Design review of a minibinder against a DUF2470 domain-containing protein

The target was a DUF2470 domain-containing protein, possibly a single domain of a longer chain. Its site was a face of beta strands bordered by loops, mixing aromatic, aliphatic and acidic side chains.

Target sequence: MSVPTEANAGRTDVSSRRPRTAERARTLAAHAGSATLDLPGDREEHVIPAARAVEADGSLLLLVPGETAAVVLTSRDDTAAVLHLVDVAPVAVPHRVRAHCWIAGWLSIPTGPDAEHAAALLAEAAPDPTASERSGTVVRLEVGEVLVDDLWGTGHVEPDDYADAAPDPLAGHEAELLQHLAAAHGNDLYRLAIVAGAPACADRVAPVSLDRHGIRLRTGGPDRTCDVRFEFEHPVADPTELGGALRRLLHGVHGES

Starting binder, 63 residues: MYFEGVENFTEEEIKELVKERFPHFSDEEIKALVEKVMNLPKDERRYYLYSRHFLARRKNRRQ

Backbone model:
Amino acid sequence: MSVPTEANAGRTDVSSRRPRTAERARTLAAHAGSATLDLPGDREEHVIPAARAVEADGSLLLLVPGETAAVVLTSRDDTAAVLHLVDVAPVAVPHRVRAHCWIAGWLSIPTGPDAEHAAALLAEAAPDPTASERSGTVVRLEVGEVLVDDLWGTGHVEPDDYADAAPDPLAGHEAELLQHLAAAHGNDLYRLAIVAGAPACADRVAPVSLDRHGIRLRTGGPDRTCDVRFEFEHPVADPTELGGALRRLLHGVHGES
Amino acid sequence: MYFEGVENFTEEEIKELVKERFPHFSDEEIKALVEKVMNLPKDERRYYLYSRHFLARRKNRRQ
């Protein structure tokens, strides 16, 4: 039995509660844990940038070895490149890889004020200030094409849509939030999954992803998993709103009858 | 889409797909790419091919 007034009002905006592919791409650009850069050449170089930062328009700044920068400097045309991003769930779940993203475009070396700005952004983004030395050269990746392959499926993102989008506002806190939910709220997560139709034989429930529109739970083992997604009544603007949004989901499960 | 399902393809099927998706590659470049792919674990082949494909597309658009 449904509660027509409250449930129907919230359900009329269900399509707007799904993160757009451009937003997911910007989230991965800023926060994916693994990045490799491929360039043209006989050596098939797999370059792992020592540091990564994202400009306001989504262009990427990458700290790369000097031999990589030399390829950019010696090219008579813009140097083609592809950045391959891989993102994994920050909690123990079967099949932890959540997303792949390819950002293809062209490399250039920023100069003058642009180089100073790039260095400042890379310094701010560096998560490990104790690294004894960061050597390398900054290159800038201009975005020409983006492909996302994640828990929502595979989707292209037009360069203008990518540039106009922003990362999910919860993304910088997602790992901490999911780890806390897994450690402290397992019974509540289990109850949510069962109400959504997870199999009665499911022995484990873990939160696999979180965005401003909702949370995704995973049940089952390595041989068979089942994901369910719960959407918040309203998008969550920042982490301080998340507690209330989660409590409303949990009260909806317990209080509606 | 692009390279969906390649982990289940035979070497011959991968060669035909690579010819289709890399139209500017010479026969030698095709052969080298297929050889590289067959030396990868099956579950890595799709992702390697995506990266090579997008790189080739960017290079050709600027030439």
């Amino acid at each position: 039995m449904s509660v027509p007034t409250e449930a129907n009002a919230g359900r009329t905006d269900v399509s707007s509660r799904r993160p757009r592919t451009a937003e997911r791409a910007r989230t991965l650009a800023a926060h994916a844990g693994s990045a490799t850069l491929d360039l043209p050449g006989d050596r098939e170089e797999h370059v792992i940038p020592a540091a990564r930062a994202v400009e306001a328009d989504g262009s990427l700044l990458l700290l790369v070895p000097g031999e990589t920068a030399a390829v950019v400097l010696t090219s008579r045309d813009d140097t083609a490149a592809v950045l391959h991003l891989v993102d994994v769930a920050p909690v123990a779940v079967p099949h932890r890889v959540r997303a792949h993203c390819w950002i293809a475009g062209w490399l250039s070396i920023p100069t003058g004020p642009d180089a100073e700005h790039a260095a400042a952004l890379l310094a701010e983004a560096a998560p490990d200030p104790t690294a004894s030395e960061r050597s390398g050269t900054v290159v800038r990746l201009e975005v020409g094409e983006v492909l996302v392959d994640d828990l929502w499926g595979t989707g292209h993102v037009e360069p203008d849509d990518y540039a106009d989008a922003a990362p999910d506002p919860l993304a910088g806190h997602e790992a901490e939030l999911l780890q806390h939910l897994a450690a402290a709220h397992g019974n509540d997560l289990y109850r949510l999954a069962i109400v959504a139709g997870a199999p009665a034989c499911a022995d484990r429930v873990a939160p696999v992803s979180l965005d401003r529109h909702g949370i995704r739970l995973r049940t089952g083992g390595p041989d068979r998993t089942c994901d369910v997604r719960f959407e918040f009544e309203h998008p969550v603007a920042d982490p301080t709103e998340l507690g209330g949004a989660l409590r409303r989901l949990l009260h909806g499960v317990h209080g509606e009858s | 889409m692009y390279f969906e399902g390649v982990e289940n393809f035979t070497e011959e099927e991968i060669k035909e797909l690579v010819k289709e998706r890399f139209p500017h590659f010479s026969d030698e470049e095709i052969k080298a790419l297929v050889e590289k792919v067959m030396n990868l674990p099956k579950d890595e082949r799709r992702y390697y091919l995506y990266s090579r494909h997008f790189l080739a597309r960017r290079k050709n658009r600027r030439q």

The binder began with its third helix lying across the target's V82, W102 and L147, and with arginines reaching the surrounding acids. All structures and binding effects described here are computed predictions, not measurements. Each candidate was made from, and compared with, the best design so far, called the parent.

The first candidate, K59F in helix 3, underperformed in silico and was dropped. The lysine had only grazed target P40 and A80. Phenylalanine settled against both and against L39, but binder R58 lost contact with target G105. A rigid ring at this loop edge may have disturbed its neighbors more than the added packing was worth.

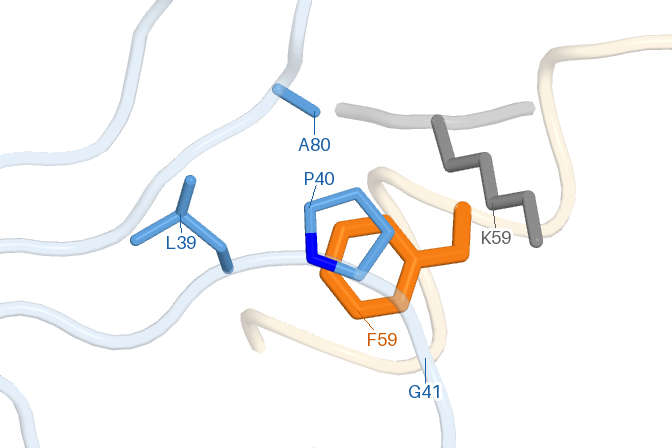
K59F beside target L39, P40 and A80, with the old side chain gray, the new one orange and target residues blue. Only one of the repeated predictions is pictured each time, with dashes for its possible hydrogen bonds; the text follows the consensus of the predictions, so the two can differ.

With S51K, also in helix 3, computed binding went up. Serine had donated or accepted a hydrogen bond at target W102, whereas the longer lysine lay against D38 and V82 and formed a salt bridge with D38. The binder shifted: its Y47 left target H100 for L147 and D149, and its R46 and R52 lost their salt bridges. Better coverage of D38 and V82 plausibly helped, though the movement blurred the cause. This candidate became the parent.

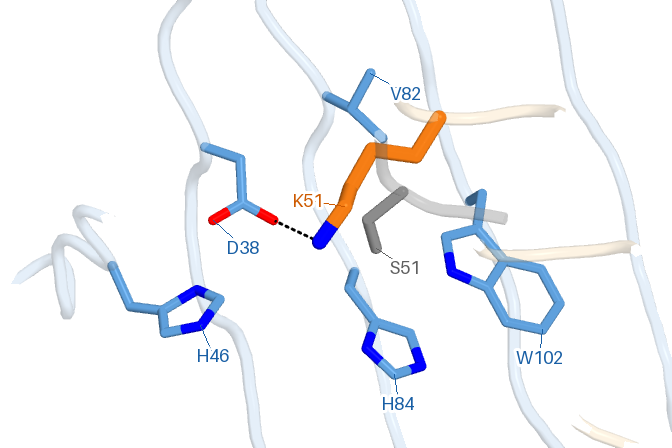
S51K with target D38, V82 and W102.

R58M, two turns along the helix, ranked higher and was carried forward. In the parent, the arginine had merely brushed target D77. Methionine nestled among A80, A104, G105, W106 and G144, with a backbone hydrogen bond to W106. A flexible, uncharged chain probably suited this patch of small residues beside an aromatic ring. The binder moved again, returning its R46 to target D149, Y47 to H100 and F54 to W102, while Y47 gave up L147 and D149.

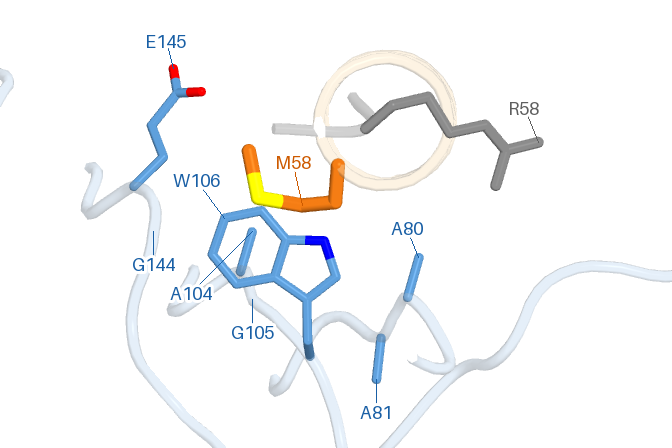
R58M near target A80, A104 and W106, with the old binder laid onto the new pose.

A32S in helix 2, combined with Y48E and R52Q in helix 3, left the ranking about level. None of these positions touched the target consistently before or after, and the parent was retained.

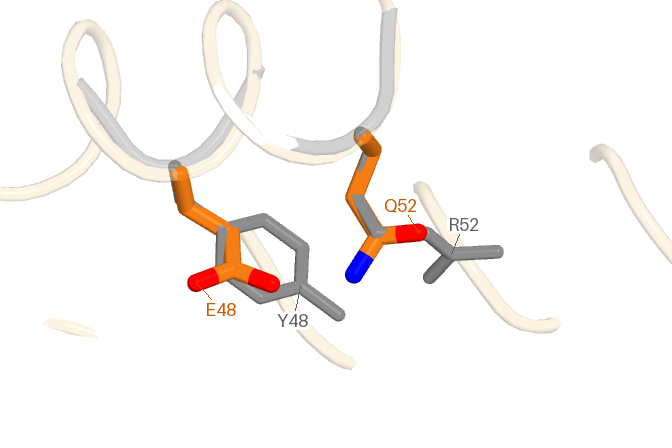
Y48E and R52Q, with no target residue close enough to be drawn.

The next candidate combined K36H in helix 2 with Y48E and K51T in helix 3, and it outperformed the parent in silico. Threonine gave up the lysine's salt bridge but packed against target D38 and V82 and hydrogen-bonded to W102. H36 lost the lysine's salt bridge to target E44, E48 came just within reach of target H46, and binder M58 added contact with E145. Threonine, offering both a hydroxyl and a methyl group, seemed the likeliest contributor, but it was never tested alone. All three changes entered the new parent.

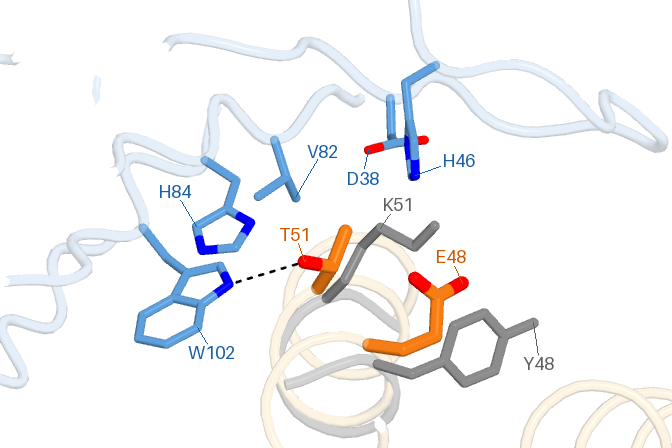
K51T and Y48E with target D38, H46, V82 and W102.

Together, K42P, K59E and R61K in helix 3 made little difference to computed binding. Position 42 stayed clear of the target, and E59 rested on target P40 as lysine had, despite the reversed charge. K61 still lay against W106 but lacked the arginine's hydrogen bond to the G144 backbone. Binder Y47 gained a hydrogen bond to target H100, and R57 gained packing on E145. The changes were not kept.

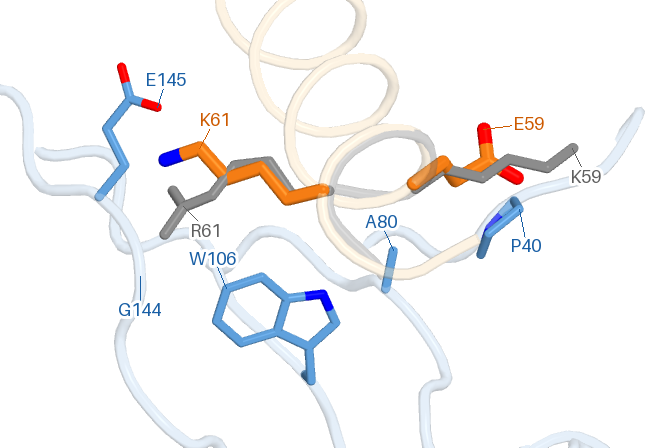
R61K and K59E with target P40, W106 and G144.

R61K alone also ranked alongside the parent, which stayed. Lysine kept the contact with target W106 and exchanged the G144 hydrogen bond for a salt bridge with E145, against which binder R57 again packed. Either long, basic side chain apparently served here.

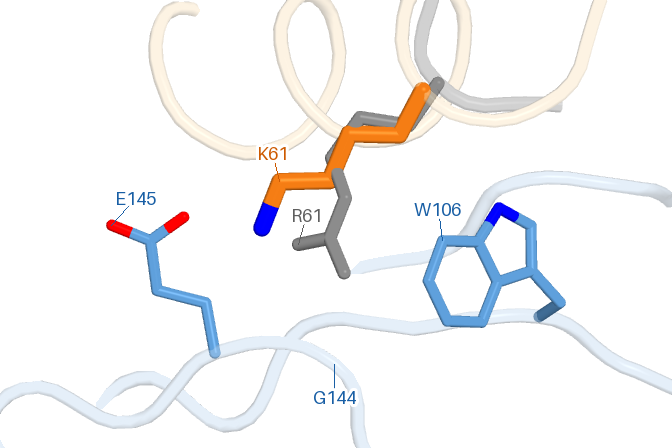
R61K with target W106, G144 and E145.

Computed binding fell sharply with L55P, in the middle of the helix's contact face. Leucine had fitted among target D38, L39, P40, A80, A81 and V82, while proline reached only P40 and V82. Binder F54 also took over the V82 contact from T51. Proline probably both underfilled the pocket and strained the helix, since it lacks a backbone amide hydrogen. The change was discarded.

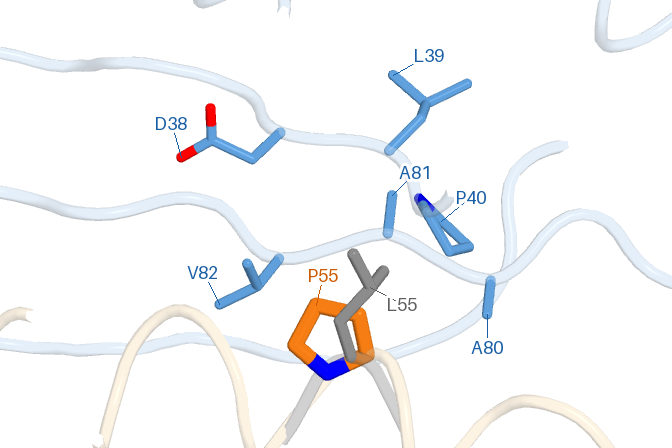
L55P among target D38, L39, P40, A80 and V82.

Y47F, earlier in helix 3, left computed binding essentially unchanged and was not adopted. Phenylalanine preserved the tyrosine's packing against target H100 and W102 and added H84, suggesting that the hydroxyl was dispensable.

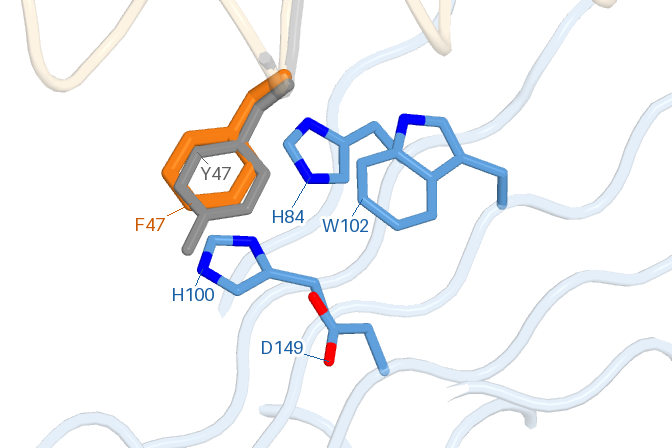
Y47F with target H84, H100 and W102.

L55E ranked lower, so leucine stayed. Where leucine had packed closely, glutamate only skimmed target L39, P40, A80 and V82. A carboxylate was likely a poor match for a mostly nonpolar pocket bordered by the acidic D38. Since glutamate is comfortable in helices, the result pointed to the value of leucine's packing itself.

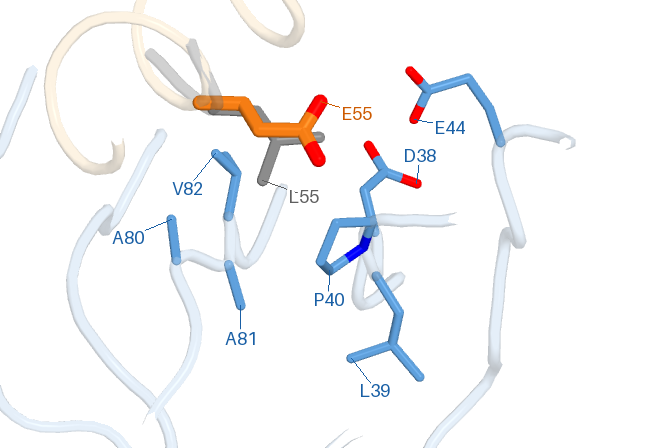
L55E among target D38, L39, P40, A80 and V82.

A candidate carrying R46H, Y47R and R62P, at the two ends of helix 3, underperformed by a wide margin in silico. Binder H46 scarcely reached target D149, the arginine's former salt-bridge partner. R47 still lay against H100 and W102, though without an aromatic ring. P62 lost the arginine's packing on D78 and W106 and its salt bridges with D78 and E142, and binder T51 slipped off V82. Losing charge pairs at both ends could explain the drop, but no single change could be blamed. None was kept.

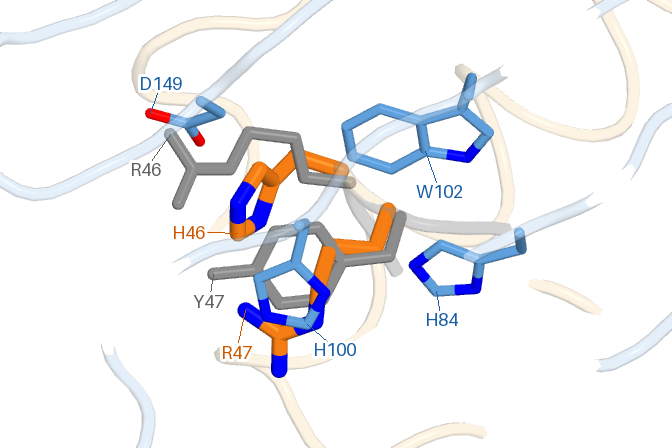
Y47R and R46H with target H100, W102 and D149.

After K59R, the ranking held steady and the parent remained. Arginine added target A80 to the lysine's contact with P40. As with phenylalanine, more contact at this position brought no predicted gain, although the flexible, charged replacement was tolerated.

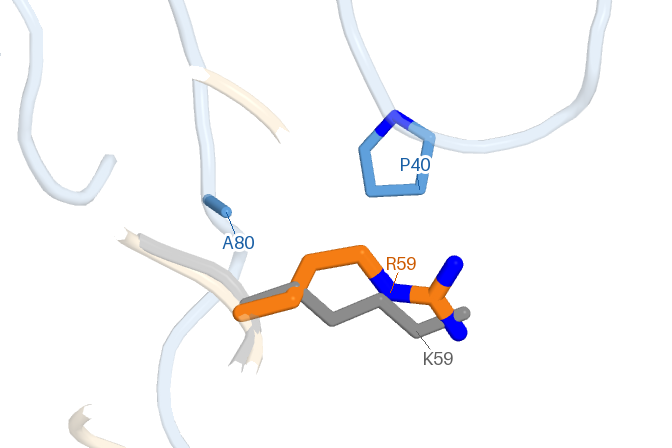
K59R with target P40 and A80.

L55I, R61Y and R62Y, all in helix 3, together ranked far lower and were dropped. Isoleucine retained target D38, P40 and V82 but missed L39, A80 and A81, perhaps because it branches closer to the backbone than leucine. Y61 kept W106 but lost the G144 hydrogen bond. Y62 touched D78 and A80 and hydrogen-bonded to the D78 backbone, at the expense of both salt bridges and the W106 contact. Binder M58 lost G144 and its hydrogen bond to W106, and F54 again replaced T51 on V82. The damage could not be apportioned among the three changes.

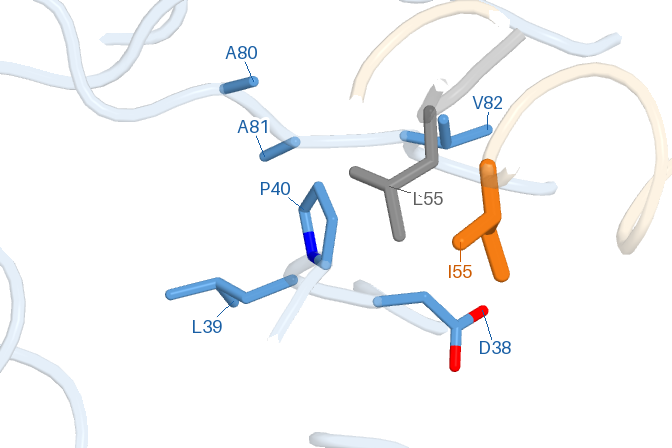
L55I among target D38, L39, P40, A80 and V82.

Y2P, in the binder's N-terminal loop, performed much like the parent in silico and was set aside. Tyrosine had touched target H156 in the starting design, but by now neither it nor proline made a lasting contact.

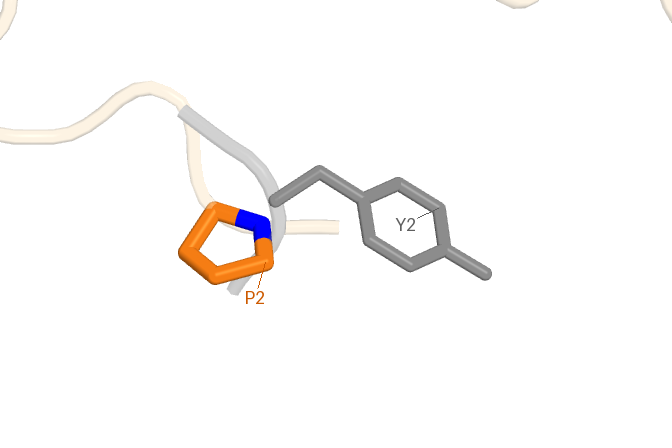
Y2P, with no target residue close enough to be drawn.

R52Q on its own produced no appreciable change in rank and was not kept. The arginine no longer had a stable partner on the target, and glutamine's new contact with target R43 evidently added little.

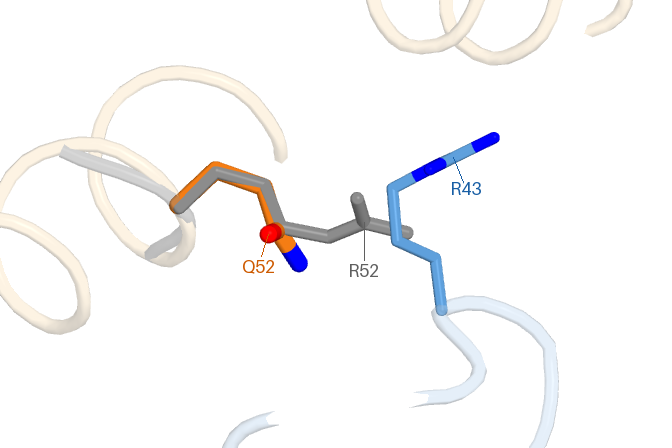
R52Q with target R43.

The best design overall carried K36H, Y48E, S51T (by way of lysine) and R58M. It ranked far higher than the start, with a confidently predicted interface.

Final binder: MYFEGVENFTEEEIKELVKERFPHFSDEEIKALVEHVMNLPKDERRYELYTRHFLARMKNRRQ

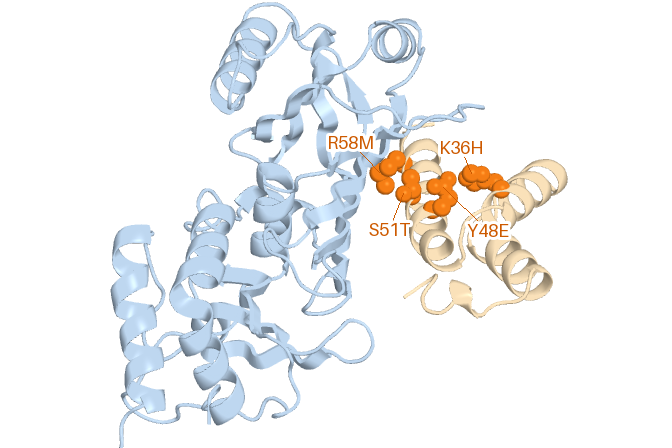
The final complex, with the target pale blue, the binder pale orange and side chains that differ from the start as orange spheres.

For this target, the predictions favored a helix with a nonpolar center and basic ends. The clearest preferences were leucine at binder position 55, filling the pocket around target P40, A80 and V82, and methionine at 58, beside A104 and W106. Threonine at 51, combining packing with a hydrogen bond to W102, belonged to the best combination. Binder Y47, Y50 and F54 covered the strands around target H100, W102 and L147, although only 47 was varied, and phenylalanine served equally there.

Around that core, the favored design paired binder R46 with target D149, R57 with E145, and R62 with D78 and E142, though none of these arginines was tested singly. Position 61 accepted arginine or lysine against W106, and positions 2, 52 and 59 offered some freedom. The predictions argued against proline or glutamate at 55, phenylalanine at 59, and combinations that loosened the leucine pocket or removed salt bridges at the helix ends.